Side-chain replacements in a minibinder against a GNAT acetyltransferase

The target was a GNAT family acetyltransferase from Lachnospiraceae.

Target sequence: MNEIGEKETDEELLKGLISRINIADANEDVSFDVIWKDNHAAGFAFYSVDGGIKGVIPPGYGYIMEFYVEETWRRKGIGTDCVRRICERLKKVGCENIYLTSVPGSEEFWKNCGFTSTDLLDPDNGLHIWIRNI

Starting minibinder sequence: SDSDRRSRAILFVAGRLRPDDDDDDDDDEERYNRLSPEDQRLADEFATDLLNFSDSTQEIVQDELYNLDSPITPALLRKIIAVLRYIGRREQ

The two are predicted to dock like this:
Amino acid sequence: MNEIGEKETDEELLKGLISRINIADANEDVSFDVIWKDNHAAGFAFYSVDGGIKGVIPPGYGYIMEFYVEETWRRKGIGTDCVRRICERLKKVGCENIYLTSVPGSEEFWKNCGFTSTDLLDPDNGLHIWIRNI
Amino acid sequence: SDSDRRSRAILFVAGRLRPDDDDDDDDDEERYNRLSPEDQRLADEFATDLLNFSDSTQEIVQDELYNLDSPITPALLRKIIAVLRYIGRREQ
Repeated sequence: MNEIGEKETDEELLKGLISRINIADANEDVSFDVIWKDNHAAGFAFYSVDGGIKGVIPPGYGYIMEFYVEETWRRKGIGTDCVRRICERLKKVGCENIYLTSVPGSEEFWKNCGFTSTDLLDPDNGLHIWIRNI
Repeated sequence: SDSDRRSRAILFVAGRLRPDDDDDDDDDEERYNRLSPEDQRLADEFATDLLNFSDSTQEIVQDELYNLDSPITPALLRKIIAVLRYIGRREQ
């Protein structure tokens, strides 16, 4: 779920974002980061050390569950720099690989961040799994 | 009034920021007064940003925070404020 805002009311989006903040606060393996530009939230990242996908991804991979940079800040390096920091944090806690699924239209961004599309599919959404060795 | 609503929102979050010294008999105003100046500022910011939303949205936010099993840390509150500001900007 890499999309924020187009399919939900402001109330549904707000509840979902607050719920994710609360989940990350309650679980040391889960993080919710605000991506700042100056004094403004330019985006959000929701990521974890993951338990895996049976038969597809072994446990212990990093997993980027949601990643969003507001359109006005895209292609200015903010997103790429944030992904680099996420990878560094996940490496420090022992992850050797990170995976995600990319919504249509984000593939070049993830490729530029060092992820490679695989033939593996996420059984929940049917999207190709992308992996980066870190 | 907006002043009364703001005060209630400030006191709501202040009552949840300091559970480490939790005295069930303390009212929310006493808890606010014991917060550091920085944490008081965060509670004030939360209320200011929350009041920009409709009453139903304010209730949703407060319900989500009320139902937490754990105390609200300043770090968590900063993230909540960031989300409130982000959503509020989308309506402009």

Nothing here was measured at the bench; every structure and every outcome is a computed prediction.

Trial 1 paired Y86W with I87A, and the predicted binding affinity improved. In the binder's fifth helix, Tyr86 had rested on the target's Phe44 and Tyr68, with a hydrogen bond to the latter. Tryptophan gave up that bond but kept both neighbours and also reached target Leu13, Leu17, Ala41 and Glu70. Next door, alanine retained target Leu14 while releasing Asp10 and Leu13. Binder Phe53 settled against target Asp10 and Leu14, and binder Thr57 left target Glu11. The broader ring probably buried more nonpolar surface, although neither replacement was tested alone. Both were carried forward in the running best.

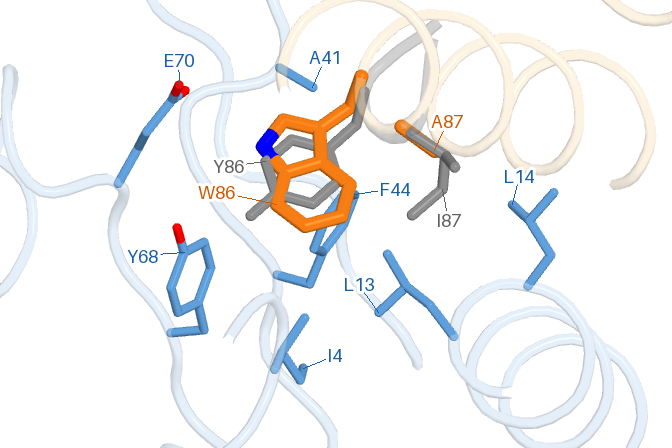
Y86W and I87A among target Leu13, Leu14, Phe44, Tyr68 and Glu70, with old side chains in gray, new ones in orange and target residues in blue. Here and below, any dashes link polar atoms that lie close in one sampled model; the description keeps to bonds found in a majority of the models.

Trial 2 introduced V83K and W86I, and predicted affinity went sharply down. Binder Val83 had occupied a hydrophobic patch formed by target Leu17, Phe32 and Phe44. The variant could not be placed reliably on the target, so its contacts were unknown. Burying a lysine charge and removing the broad tryptophan ring could each have been costly.

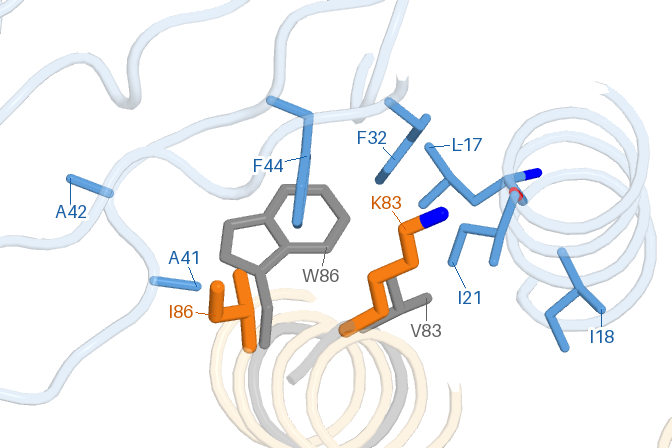
V83K and W86I, with the variant laid onto the earlier design's pose, near target Leu17, Phe32 and Phe44.

In trial 3, the binder bearing A82N and E91R was predicted to stick to the target far worse than the running best. Binder Ala82 lay against the target's strand residues Val34 and Trp36, and asparagine brought a larger, polar group to the same nonpolar surface. At binder position 91, arginine turned a like-charge encounter with target Asp10 into a salt bridge. Since that change looked favorable, the asparagine was the likelier source of the loss.

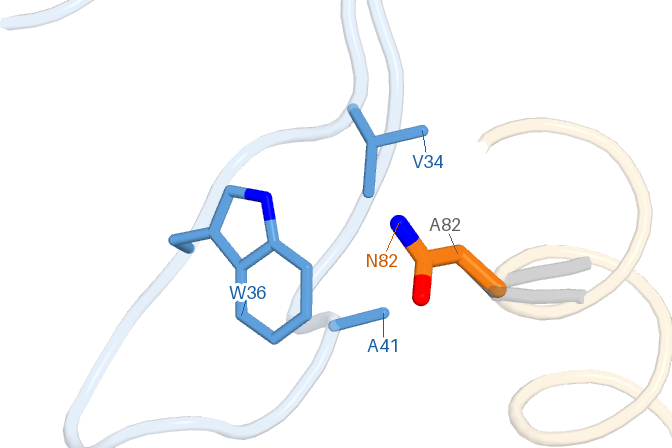
A82N beside target Val34, Trp36 and Ala41.

For the S56D and E64A variant of trial 4, computed affinity declined. Both sites lay in the binder's fourth helix. Ser56 had formed a hydrogen bond to target Glu11, whereas aspartate set one negative charge beside another. Binder Glu64 had lain along target Lys15 and Ile18, with a backbone hydrogen bond to target Asn22, and alanine only grazed that surface. Repulsion, lost packing or both could explain the decline.

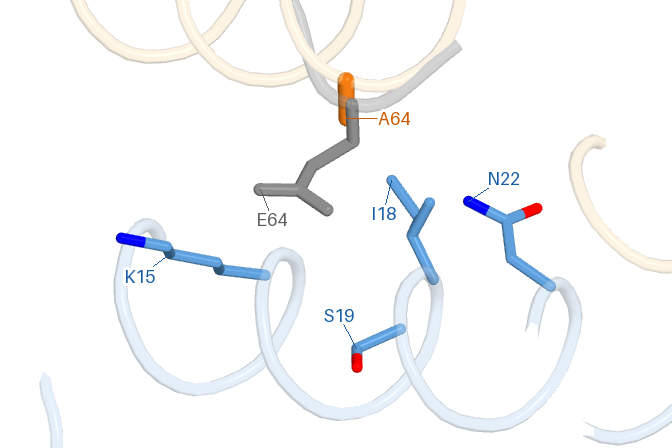
E64A opposite target Lys15, Ile18 and Asn22.

With I80T and V83A in trial 5, predicted affinity dropped steeply. Binder Thr80 kept target Ile18 but lost Ile21, and binder Ala83 kept target Leu17 but no longer reached Phe32 or Phe44. The binder's Trp86 also shifted, leaving target Leu13 and Tyr68 for Val34 and Gly43. Shrinking side chains on successive helical turns probably left the middle of the interface underfilled.

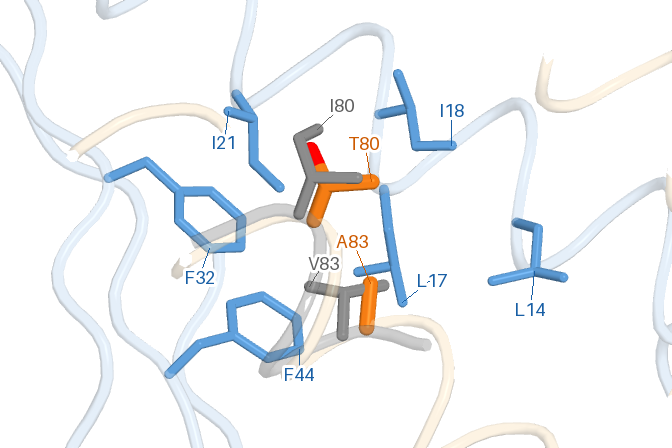
I80T and V83A with target Leu17, Ile18, Ile21, Phe32 and Phe44.

The binder bearing E64Q and L68N, in trial 6, was expected to hold the target about as well as the running best. Glutamine preserved the packing against target Lys15 and Ile18 and bonded to the backbone of Lys15, suggesting that binder position 64 did not need a charge. In the following loop, asparagine exchanged leucine's packing on target Asn22 for a hydrogen bond to it. Neither replacement was kept.

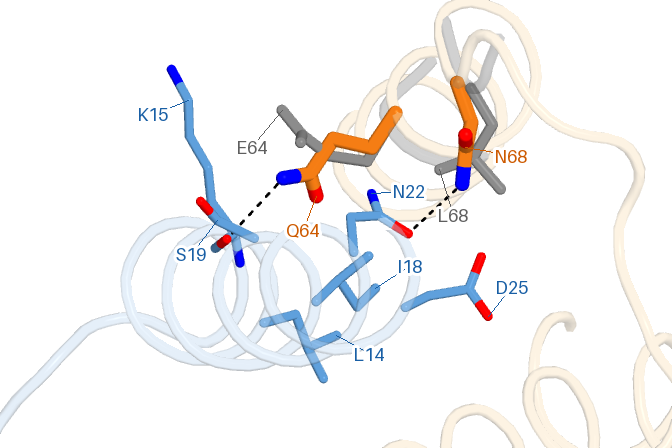
E64Q and L68N alongside target Lys15, Ile18 and Asn22.

For R89K with E91R, in trial 7, modelled affinity held steady and the running best stood. Binder Arg89 had made a salt bridge to target Glu70 and a hydrogen bond to the backbone of target Ala41; lysine bonded to target His40 instead. Binder Arg91 again paired with target Asp10. A gain and a loss may have cancelled, or both sites may have mattered little. The tolerance of E91R here strengthened the case against A82N in trial 3.

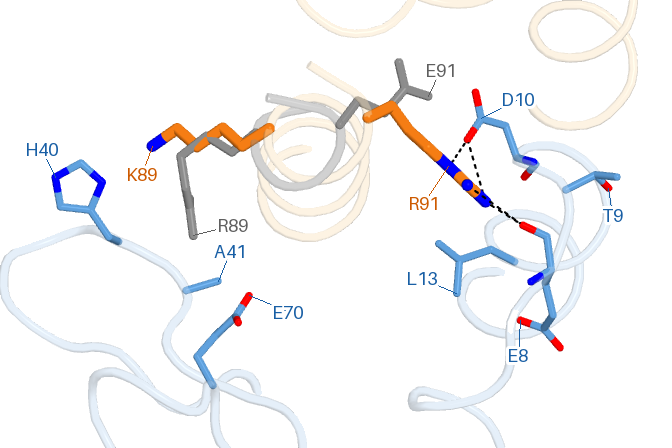
R89K and E91R near target Asp10, His40, Ala41 and Glu70.

Trial 8 combined L76T and V83I, and predicted affinity was flat, so neither was adopted. At binder position 76, early in the fifth helix, threonine lost leucine's contact with target Ile21 but gained a hydrogen bond to target Asp25. Binder Ile83 stayed on target Leu17 and Phe44, though not Phe32. Isoleucine branches close to the backbone, as valine does, which may have made it an acceptable substitute.

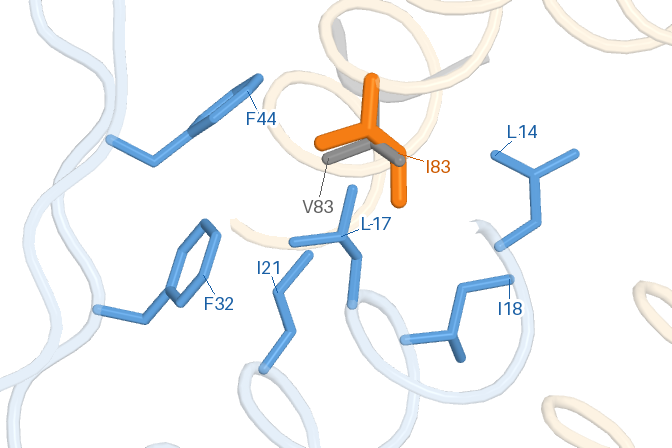
V83I facing target Leu17, Phe32 and Phe44.

In trial 9, the binder carrying F53L and A87N was predicted to bind less well than the running best. Phe53, in a binder loop, had covered target Asp10 and Leu14, while leucine merely brushed Leu14. Binder Asn87 kept alanine's contact with Leu14 and added a hydrogen bond to the backbone of target Asp10. That bond may not have repaid the cost of stripping water from an amide, but the lost ring was also a candidate.

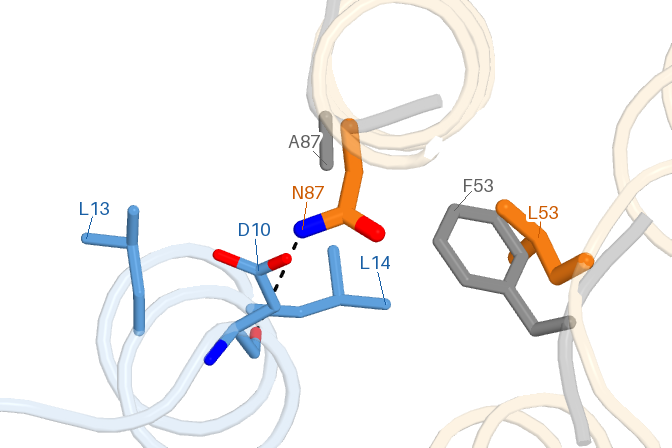
F53L and A87N around target Asp10, Leu13 and Leu14.

For the F53L and L84F variant of trial 10, computed affinity was essentially unchanged, and the pair was set aside. Binder Leu53 again made little contact. Binder Leu84 had pressed on target Leu14, whereas phenylalanine only skimmed target Ile18; binder Val83 now met Leu14, perhaps in compensation. Because F53L was tolerated in this pairing, A87N became the more probable liability in trial 9.

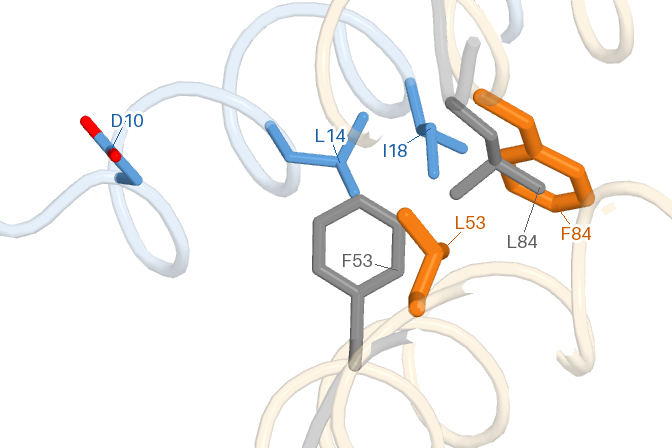
F53L and L84F with target Asp10, Leu14 and Ile18.

Trial 11 brought in E64M and V83L, and predicted affinity fell a long way. Binder Met64 still lay on target Lys15 and Ile18 and added Ser19, but the backbone hydrogen bond to target Asn22 disappeared. Binder Leu83 left the target's Phe32 and Phe44 and touched only the helical residues Leu14, Leu17 and Ile21. Both replacements were hydrophobic, which suggested that nonpolar character could not stand in for a matching shape.

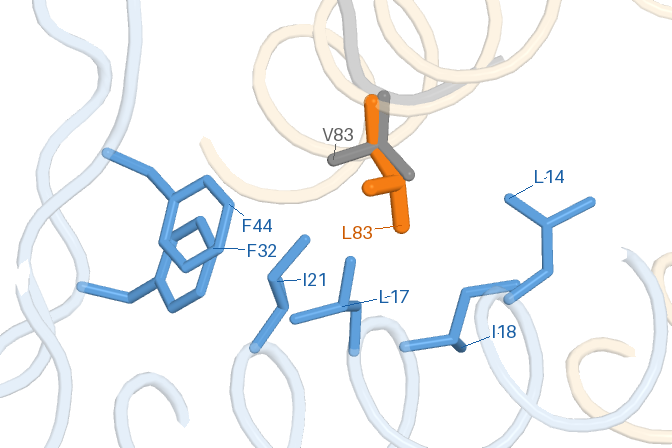
V83L among target Leu14, Leu17, Ile21, Phe32 and Phe44.

The binder bearing L68A and T73S, in trial 12, was predicted to stick better than the running best. Both sites belonged to the loop between the binder's fourth and fifth helices. Alanine largely withdrew from target Asn22, where leucine had rested, and serine was as marginal against target Asp25 as threonine had been. The contacts did not explain the gain. Both replacements joined Y86W and I87A in the running best.

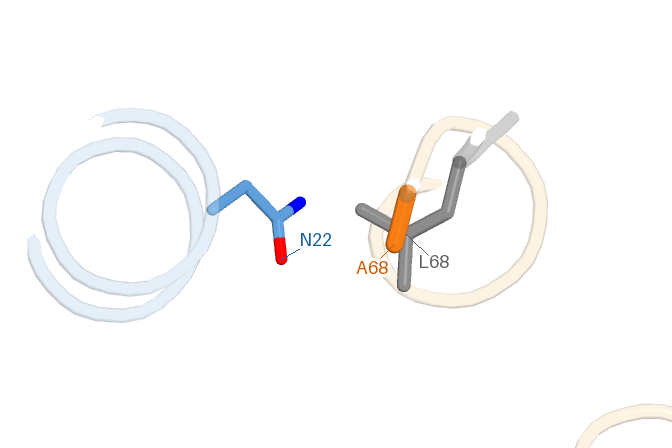
L68A next to target Asn22.

For S56K with V83L, in trial 13, modelled affinity declined. Binder Lys56 replaced serine's hydrogen bond to target Glu11 with packing and a salt bridge. Binder Leu83 kept target Leu17 and Phe44 and gained Ile21, but again lost Phe32. Leucine had now appeared in two weaker predictions with different partners, so it probably fitted this patch poorly, although a cost from the lysine could not be excluded.

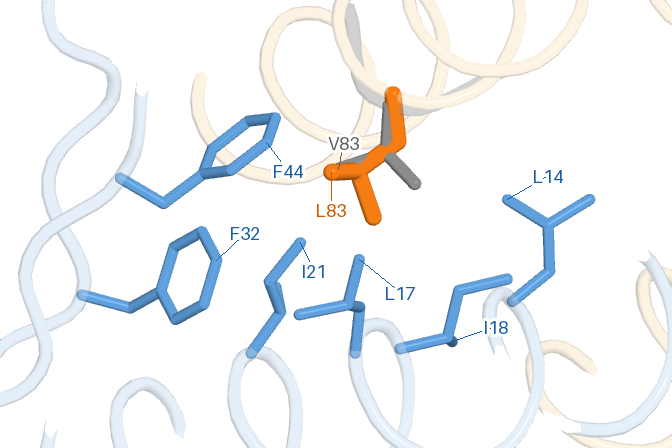
V83L with target Leu17, Ile21, Phe32 and Phe44.

With I60L and A82K in trial 14, predicted affinity was far lower. Binder Leu60 met target Glu11 and Lys15, just as isoleucine had. Binder Lys82 placed a long, charged side chain against target Val34 and Trp36. Elsewhere, binder Val83 lost target Phe32, and binder Phe53 lost target Asp10 and Leu14. Extra bulk at position 82 may have nudged the binder out of its seat.

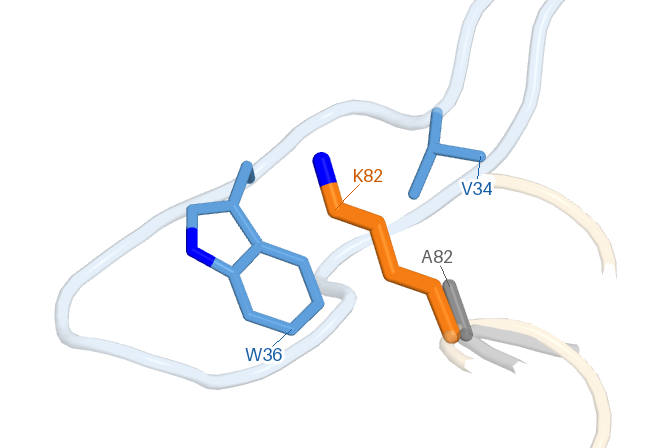
A82K against target Val34 and Trp36.

In trial 15, the binder bearing T57Y and A82L was expected to bind far more weakly than the running best. Tyrosine, in the binder's fourth helix, lay against target Asp10, Glu11 and Leu14, which threonine had scarcely reached. Binder Leu82 stayed on target Val34 and Trp36, but binder Phe53 and Val83 lost the same contacts as in trial 14. Polar, charged and nonpolar replacements for Ala82 had all accompanied large predicted losses, pointing to size as the shared problem, though none was tested alone.

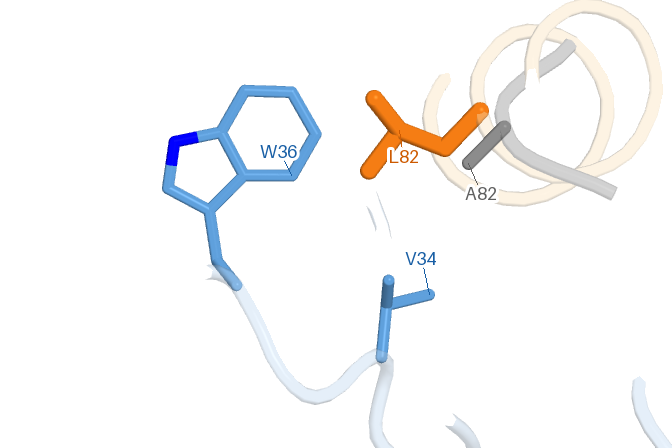
A82L against target Val34 and Trp36.

For the F53H and E91L variant of trial 16, computed affinity decreased. Binder His53 made only faint contact with target Leu14 and none with Asp10, and binder Val61 also lost Leu14. Leucine at binder position 91 remained against target Asp10 without the like charge. As in trials 3 and 7, relieving that repulsion came with no net benefit, and poorer coverage of Leu14 may have dominated.

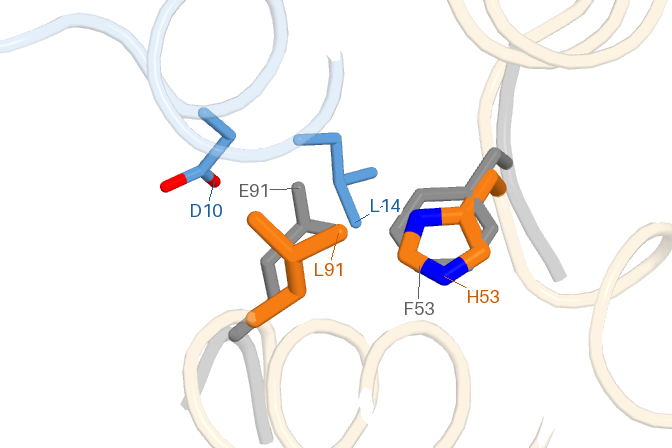
F53H and E91L near target Asp10 and Leu14.

Trial 17 combined D26L and L76G, and predicted affinity went up. Binder position 26, in a loop, had no consistent target contact as either aspartate or leucine. Glycine removed most of binder Leu76's packing on target Ile21 and Asp25. Binder Thr57 gained hydrogen bonding to target Glu11 and binder Ala68 closed on target Asn22, while binder Phe53 left target Asp10 and Leu14 and binder Ala87 also left Leu14. Removing the side chain at position 76 may have let the binder settle differently, but the contacts gave no clear explanation. Both replacements were kept.

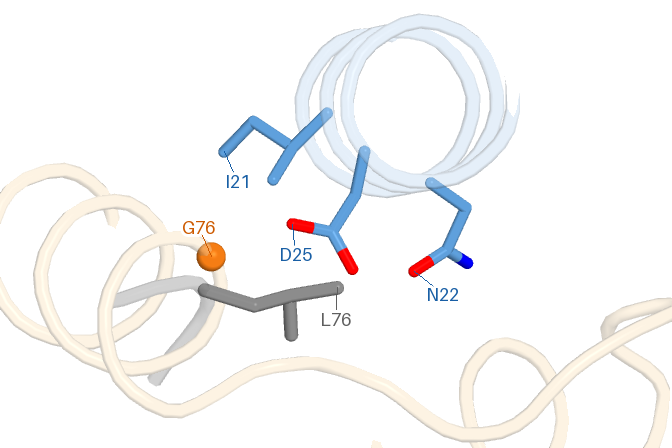
L76G beside target Ile21, Asn22 and Asp25.

The design from trial 17 was the best overall and was predicted to bind far better than the starting minibinder. It carried D26L, L68A, T73S, L76G, Y86W and I87A.

Final sequence: SDSDRRSRAILFVAGRLRPDDDDDDLDDEERYNRLSPEDQRLADEFATDLLNFSDSTQEIVQDELYNADSPISPAGLRKIIAVLRWAGRREQ

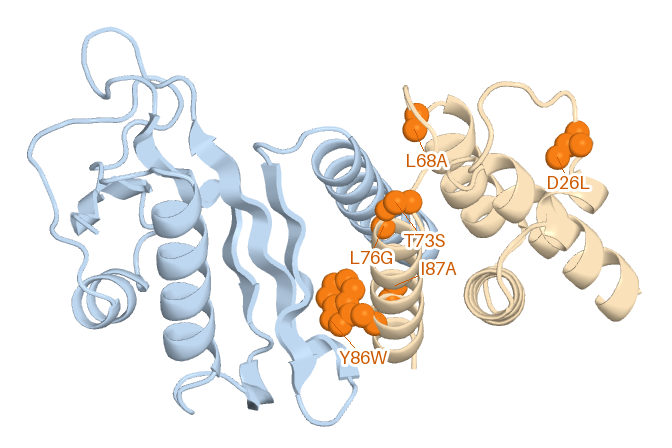
The whole final complex, with the target in pale blue, the binder in pale orange and the side chains that differ from the start as orange spheres.

The predictions favored a binder whose fifth helix fitted closely into the nonpolar surface between the target's helix and strands. That meant a broad aromatic ring at binder position 86, over target Leu13, Leu17, Phe44 and Tyr68, with alanine beside it at 87. It also meant valine at binder position 83, or isoleucine as a tolerated alternative, facing target Leu17 and Phe44, and a side chain as small as alanine at binder position 82 against target Val34 and Trp36. Binder Lys79 and Ile80 extended this face over target Ile21.

In the fourth helix, the favored designs kept binder Ile60 and Val61 against the target's helix, small hydrogen-bonding side chains at positions 56 and 57 for target Glu11, and a long polar side chain at position 64 along target Lys15 and Ile18. Small residues did well at binder positions 68, 73 and 76, near target Asn22 and Asp25. With the caution that every replacement came in a pair, the predictions argued against bulk at binder position 82, against lysine, alanine or leucine at 83, against asparagine at 87, and against an acid facing target Glu11. No variant that added a salt bridge was predicted to bind better, so close steric fit appeared to be the better guide for this target.